Q: What are the two starting sequences?

A: The target is a DUF2917 domain-containing protein from Caenimonas sedimenti, possibly a single domain of it: MLRPMESINVKPNVTRWFAVNLAEGATEELPPAEGRMVVHCRTGALWITHDGDPRDVILDENESYLVDRRDRMMVHALRGSGLEIEVGAG

The binder is an antibody Fv: VH: QVQLKESGPDLVQPSQTLSLTCTVSGFYLTSRAVHWVRQPPGKGLEWVGTLSIDGKTYYNSALKSRLSISRDTSKNQVFLKLSSLETEDTAMYYCTRSSSNDYFFTSLLYWGQGTSVTVSS VL: DIQMTQTTSSLSASLGDRVTFSCRASQDIDNKLNWYQQKPDGTVKLLIFYASSLQSGVPSRFSGSGSGTDYSLTIANLEQEDFATYFCQQYSGNTLTFGSGTKLEIK

Q: Where do they meet?

A: The site is mostly strands, carrying R36, V38, H40, R42, I58, N62, E63, S64, L66 and E86, with R55, D56 and D60 in loops. Numbering is sequential along each chain. Binder residues are marked HC or LC, for heavy or light chain, and unmarked residues are the target's.

HC R32 forms salt bridges with D60 and E63, HC R97 with E63, and HC D102 with R55. LC F49 lies against V38, H40 and S64, while LC Y50, LC S52 and LC S53 hydrogen-bond to R36. All structures and effects here come from computational predictions assessed at the interface, not from measurement.

Q: How does the candidate LC S53->N + LC Y91->N fare?

A: It is strongly disfavored by the calculation. The serine in CDR-L2 hydrogen-bonds to R36 and E86, while the tyrosine in CDR-L3 only grazes L66. The candidate has no reliable pose, so its contacts cannot be read, and neither change can be singled out. The start remains the running best.

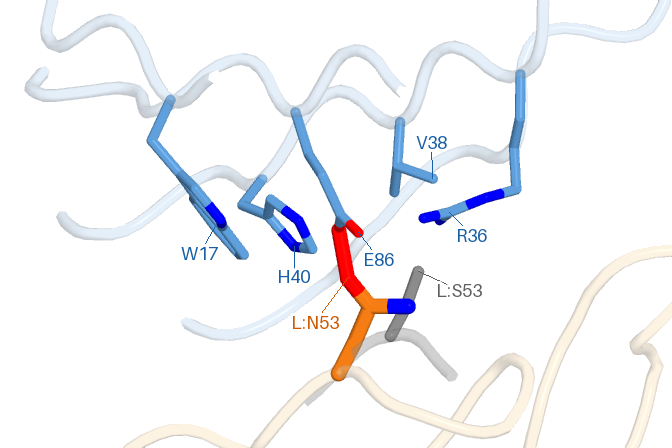
LC S53->N near target R36, H40 and E86, with the old side chain gray, the new one orange and target residues blue. The close-ups each come from a single predicted structure, whose polar contacts are dashed; the text goes by what most predictions agree on, which may be fewer bonds.

Q: What about HC S99->N + LC Y91->W?

A: The modelled interface improves, and both changes are carried forward. In CDR-H3, the serine only brushes E63 and S64, whereas the longer asparagine hydrogen-bonds to the S64 backbone. Tryptophan's broader ring rests against L66, which tyrosine hardly reaches. Either or both could supply the gain.

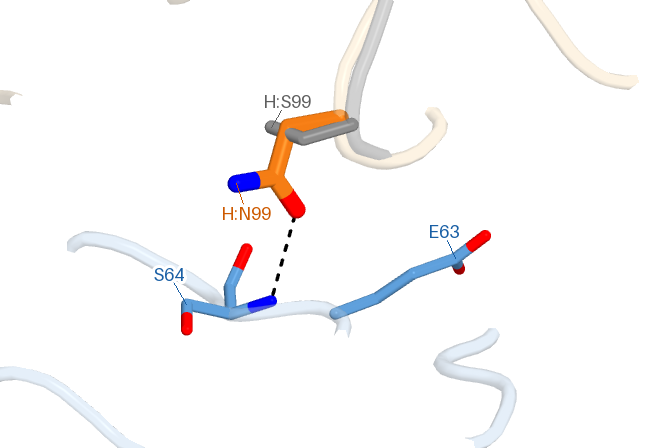
HC S99->N beside target E63 and S64.

Q: And LC Y50->H + LC S52->P, in CDR-L2?

A: The modelled interface deteriorates, so the pair is dropped. Histidine still touches R36 and L66 and makes a hydrogen bond to R36, in place of the one from the tyrosine's backbone. Proline leans on R36 but lacks serine's hydroxyl and loses that hydrogen bond, which may be part of the cost.

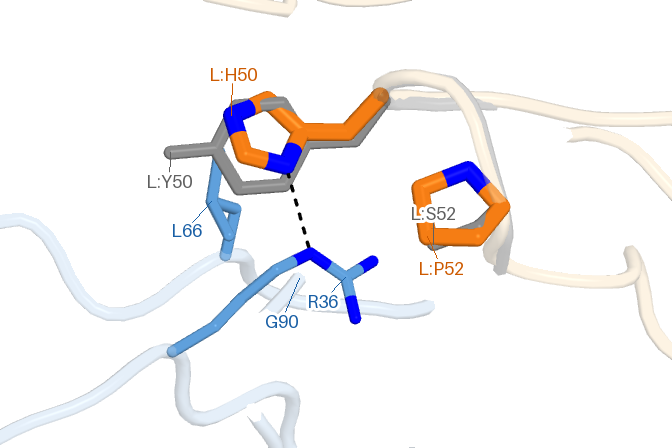
LC Y50->H + LC S52->P with target R36, L66 and G90.

Q: What does LC Y50->L do alone?

A: The calculation disfavors it heavily, and tyrosine stays. Leucine still sits against R36 and L66, but the backbone hydrogen bond to R36 disappears, as does the bond from LC S53 to R36. Tyrosine may hold the loop and the arginine in an arrangement that hydrophobic contact alone cannot maintain.

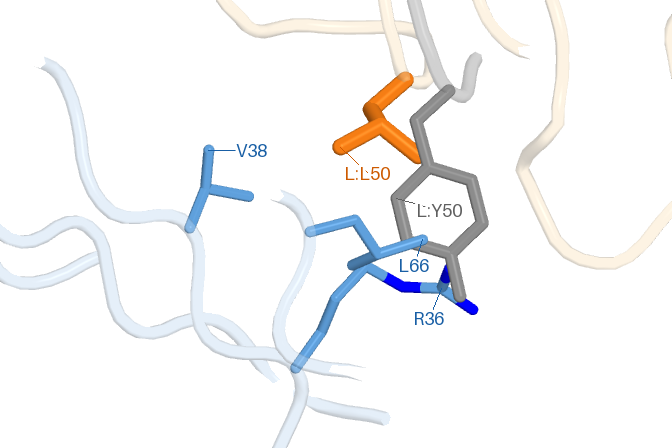
LC Y50->L among target R36, V38 and L66.

Q: How about HC S107->I, in CDR-H3?

A: This is favored by the calculation and joins the running best. Serine has no lasting contact with the target, whereas isoleucine nestles against L66, and LC Y50 now also reaches V38. The branched, nonpolar side chain probably fills out the hydrophobic cluster around L66.

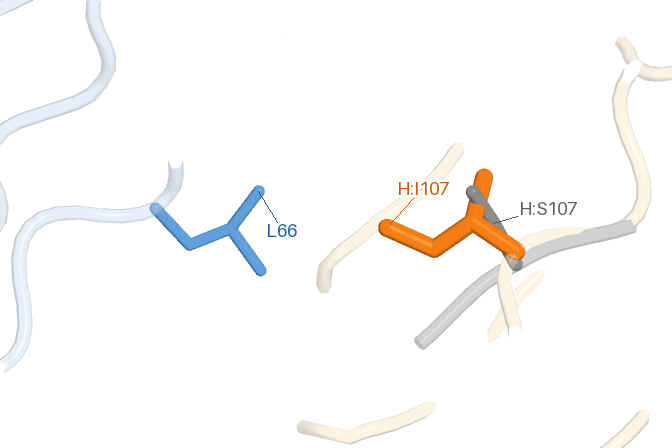
HC S107->I next to target L66.

Q: What follows from HC R97->N + HC S100->Y?

A: The modelled interface deteriorates sharply, and neither is kept. Neutral asparagine gives up the arginine's salt bridge to E63. Tyrosine lies against V57, L59 and Y65, where serine makes little contact, and HC N99 settles against S64. However, HC I107 and LC F49 lose L66, and LC Y50 loses V38. The new packing seems not to repay these losses.

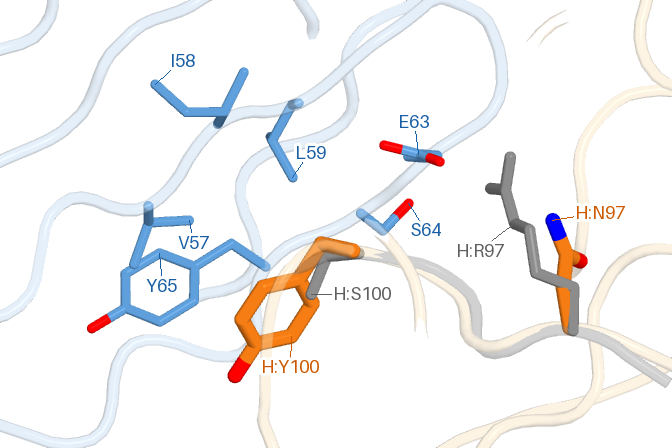
HC R97->N + HC S100->Y with target V57, L59, E63 and Y65.

Q: What of HC N101->D?

A: The modelled interface is about level, and the running best stands. Asparagine, in CDR-H3, hydrogen-bonds to the backbone of D56 and I58 and rests on V57 and I58. Aspartate, which lacks the amide donor, only skims these residues. The contacts do not explain why this costs so little.

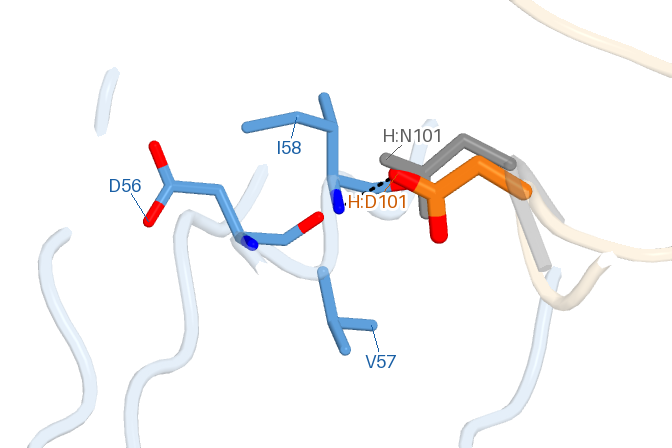
HC N101->D alongside target D56, V57 and I58.

Q: And HC R32->K + LC W91->Y?

A: The pair is strongly disfavored and set aside. In CDR-H1, lysine keeps the bonds to E63 and the I58 backbone but misses D60, which arginine's wider charged group reaches. Tyrosine again only grazes L66. HC N101 also loses its hydrogen bond to I58, and HC I107 and LC F49 come off L66. Both regions suffer, so the blame cannot be divided.

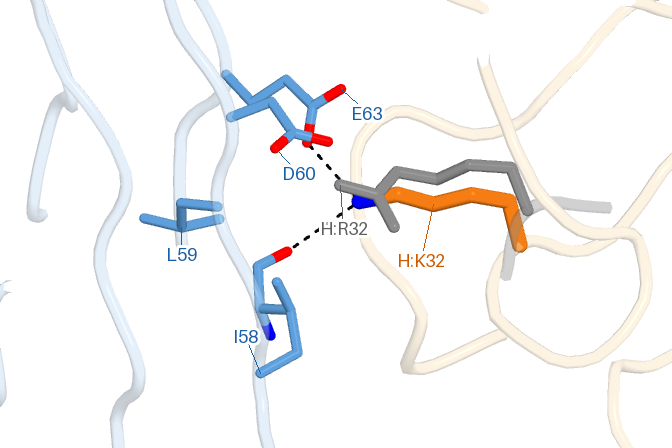
HC R32->K near target I58, D60 and E63.

Q: How does LC Y50->W + LC S56->E turn out?

A: The modelled interface deteriorates greatly, leaving the running best as it is. Tyrosine fits against R36, V38 and L66, and the CDR-L2 serine hydrogen-bonds to R42 and touches N62. Both replacements are bulkier and might crowd the site, but with no dependable pose that is conjecture.

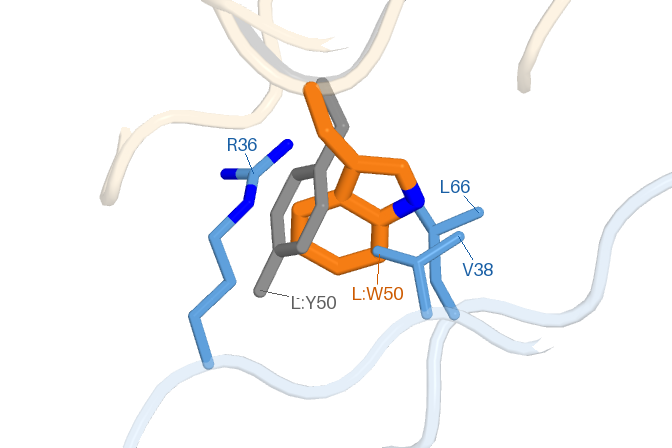
LC Y50->W overlaid on the earlier pose, with target R36, V38 and L66.

Q: What about LC F49->H + LC Y50->F?

A: The calculation disfavors this by a wide margin, and it is discarded. LC F49, a framework residue, covers V38, H40, S64 and L66. Histidine would bring polarity to that patch, while the neighboring change removes tyrosine's hydroxyl. No trustworthy pose emerges to show which matters.

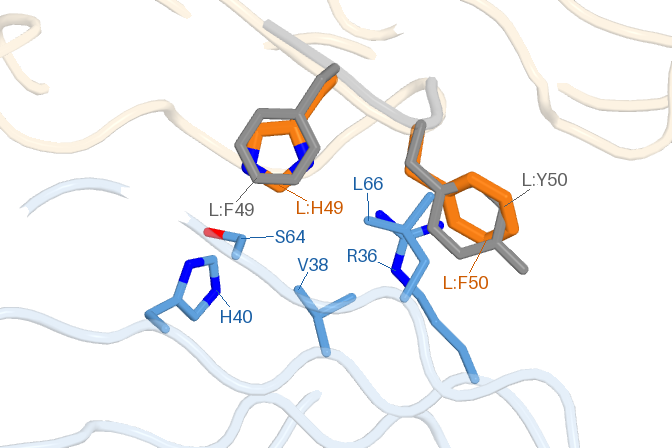
LC F49->H + LC Y50->F overlaid on the earlier pose, with target R36, V38, H40, S64 and L66.

Q: And LC S53->H by itself?

A: It is strongly disfavored, so serine stays. Its small hydroxyl bonds to both R36 and E86, whereas histidine yields no reliable pose. The earlier candidate with asparagine here behaves similarly, though it has another change too. The position may have little room for anything larger.

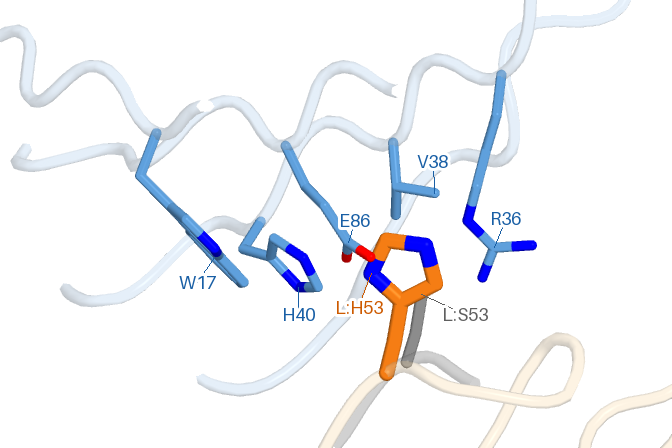
LC S53->H overlaid on the earlier pose, with target W17, R36, V38, H40 and E86.

Q: What happens with HC Y103->D + HC F105->Y?

A: The modelled interface improves, and both enter the running best. Neither CDR-H3 position touches the target consistently, before or after, so contacts offer no explanation. The more polar residues might influence the loop's shape indirectly.

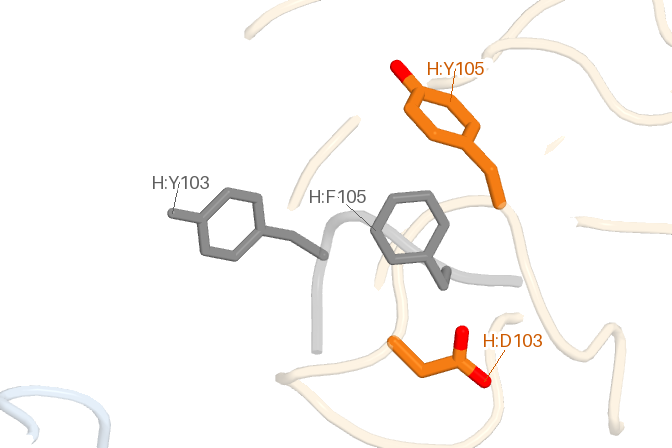
HC Y103->D + HC F105->Y, with no target residue close enough to draw.

Q: How does HC N99->Y + LC W91->I fare?

A: It is heavily disfavored by the calculation and is not kept. The changes remove the amide that bonds to the S64 backbone and the ring that rests on L66. The predicted pose is too uncertain to show what replaces them, or which loss matters more.

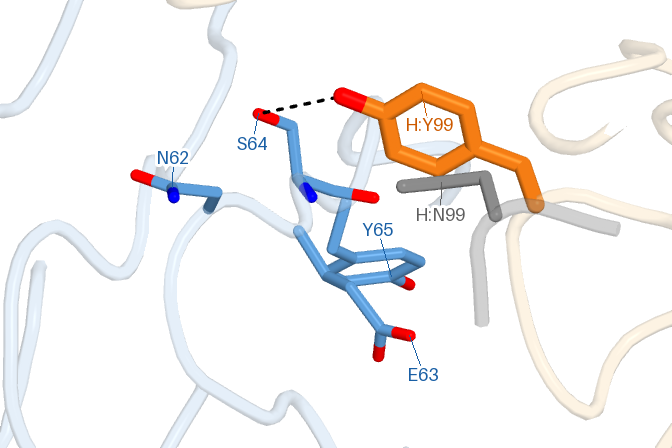
HC N99->Y beside target N62, E63, S64 and Y65.

Q: And HC S100->Q + LC Y50->Q?

A: The modelled interface deteriorates steeply, and both are dropped. HC Q100 only skims the target, as the serine does. LC Q50 keeps the backbone hydrogen bond to R36 and contact with R36 and L66, but misses V38, and LC S52 loses its bond to R36. As with leucine, replacing tyrosine seems to unsettle a neighboring serine, though here the effect is not isolated.

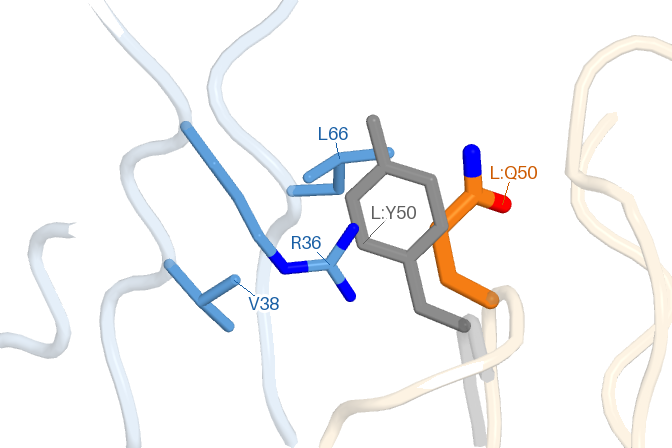
LC Y50->Q among target R36, V38 and L66.

Q: What does HC L109->S do?

A: The calculation strongly disfavors it, and leucine stays. This CDR-H3 residue only brushes N62 and E63, yet serine leaves no dependable pose. Such slight contact does not explain the result, but leucine's bulk may support the loop from within the antibody.

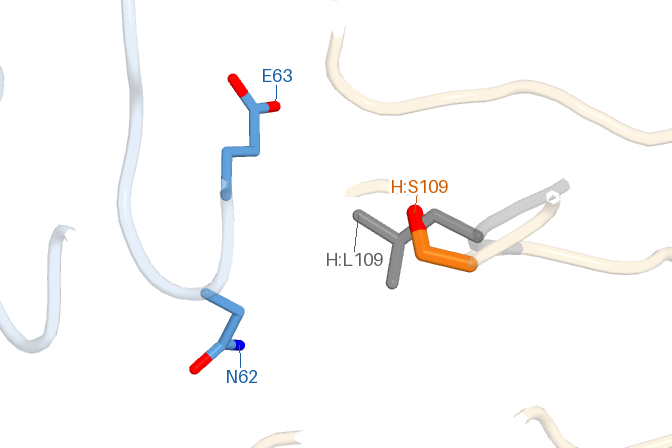
HC L109->S overlaid on the earlier pose, with target N62 and E63.

Q: Which design is best overall?

A: It carries HC S99->N + HC Y103->D + HC F105->Y + HC S107->I + LC Y91->W. The calculation favors it greatly over the start, and its interface is confidently predicted.

Its sequence is: VH: QVQLKESGPDLVQPSQTLSLTCTVSGFYLTSRAVHWVRQPPGKGLEWVGTLSIDGKTYYNSALKSRLSISRDTSKNQVFLKLSSLETEDTAMYYCTRSNSNDDFYTILLYWGQGTSVTVSS VL: DIQMTQTTSSLSASLGDRVTFSCRASQDIDNKLNWYQQKPDGTVKLLIFYASSLQSGVPSRFSGSGSGTDYSLTIANLEQEDFATYFCQQWSGNTLTFGSGTKLEIK

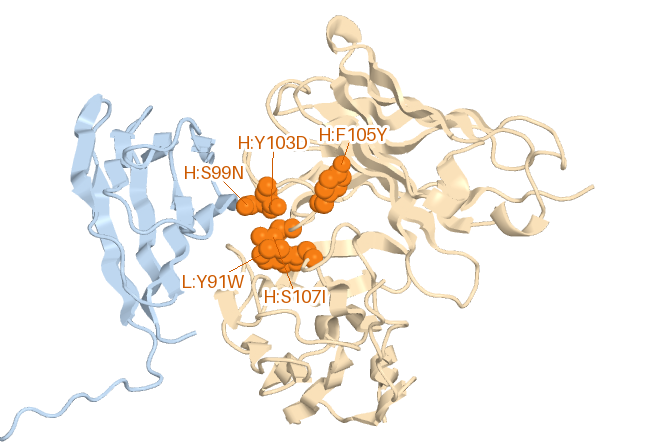
The final complex, with the target pale blue, the binder pale orange and side chains that differ from the start as orange spheres.

Q: What does this target want from a binder?

A: The predictions favor nonpolar cover over V38 and L66, from the rings of LC F49, LC Y50 and LC W91 and the branched HC I107. Around R36 they favor tyrosine at LC 50 and small hydroxyls at LC 52 and LC 53. The best design meets D60 and E63 with HC R32 and HC R97, pairs HC D102 with R55, and bonds to target backbone through HC N99 and HC N101, although aspartate does about as well at HC 101. HC D103 and HC Y105 are favored together without steady contact.

The predictions argue against replacing LC Y50, enlarging LC S53 or shrinking HC L109. Candidates that give up a salt bridge to D60 or E63 along with packing on L66 are also strongly disfavored, even when they gain contact elsewhere.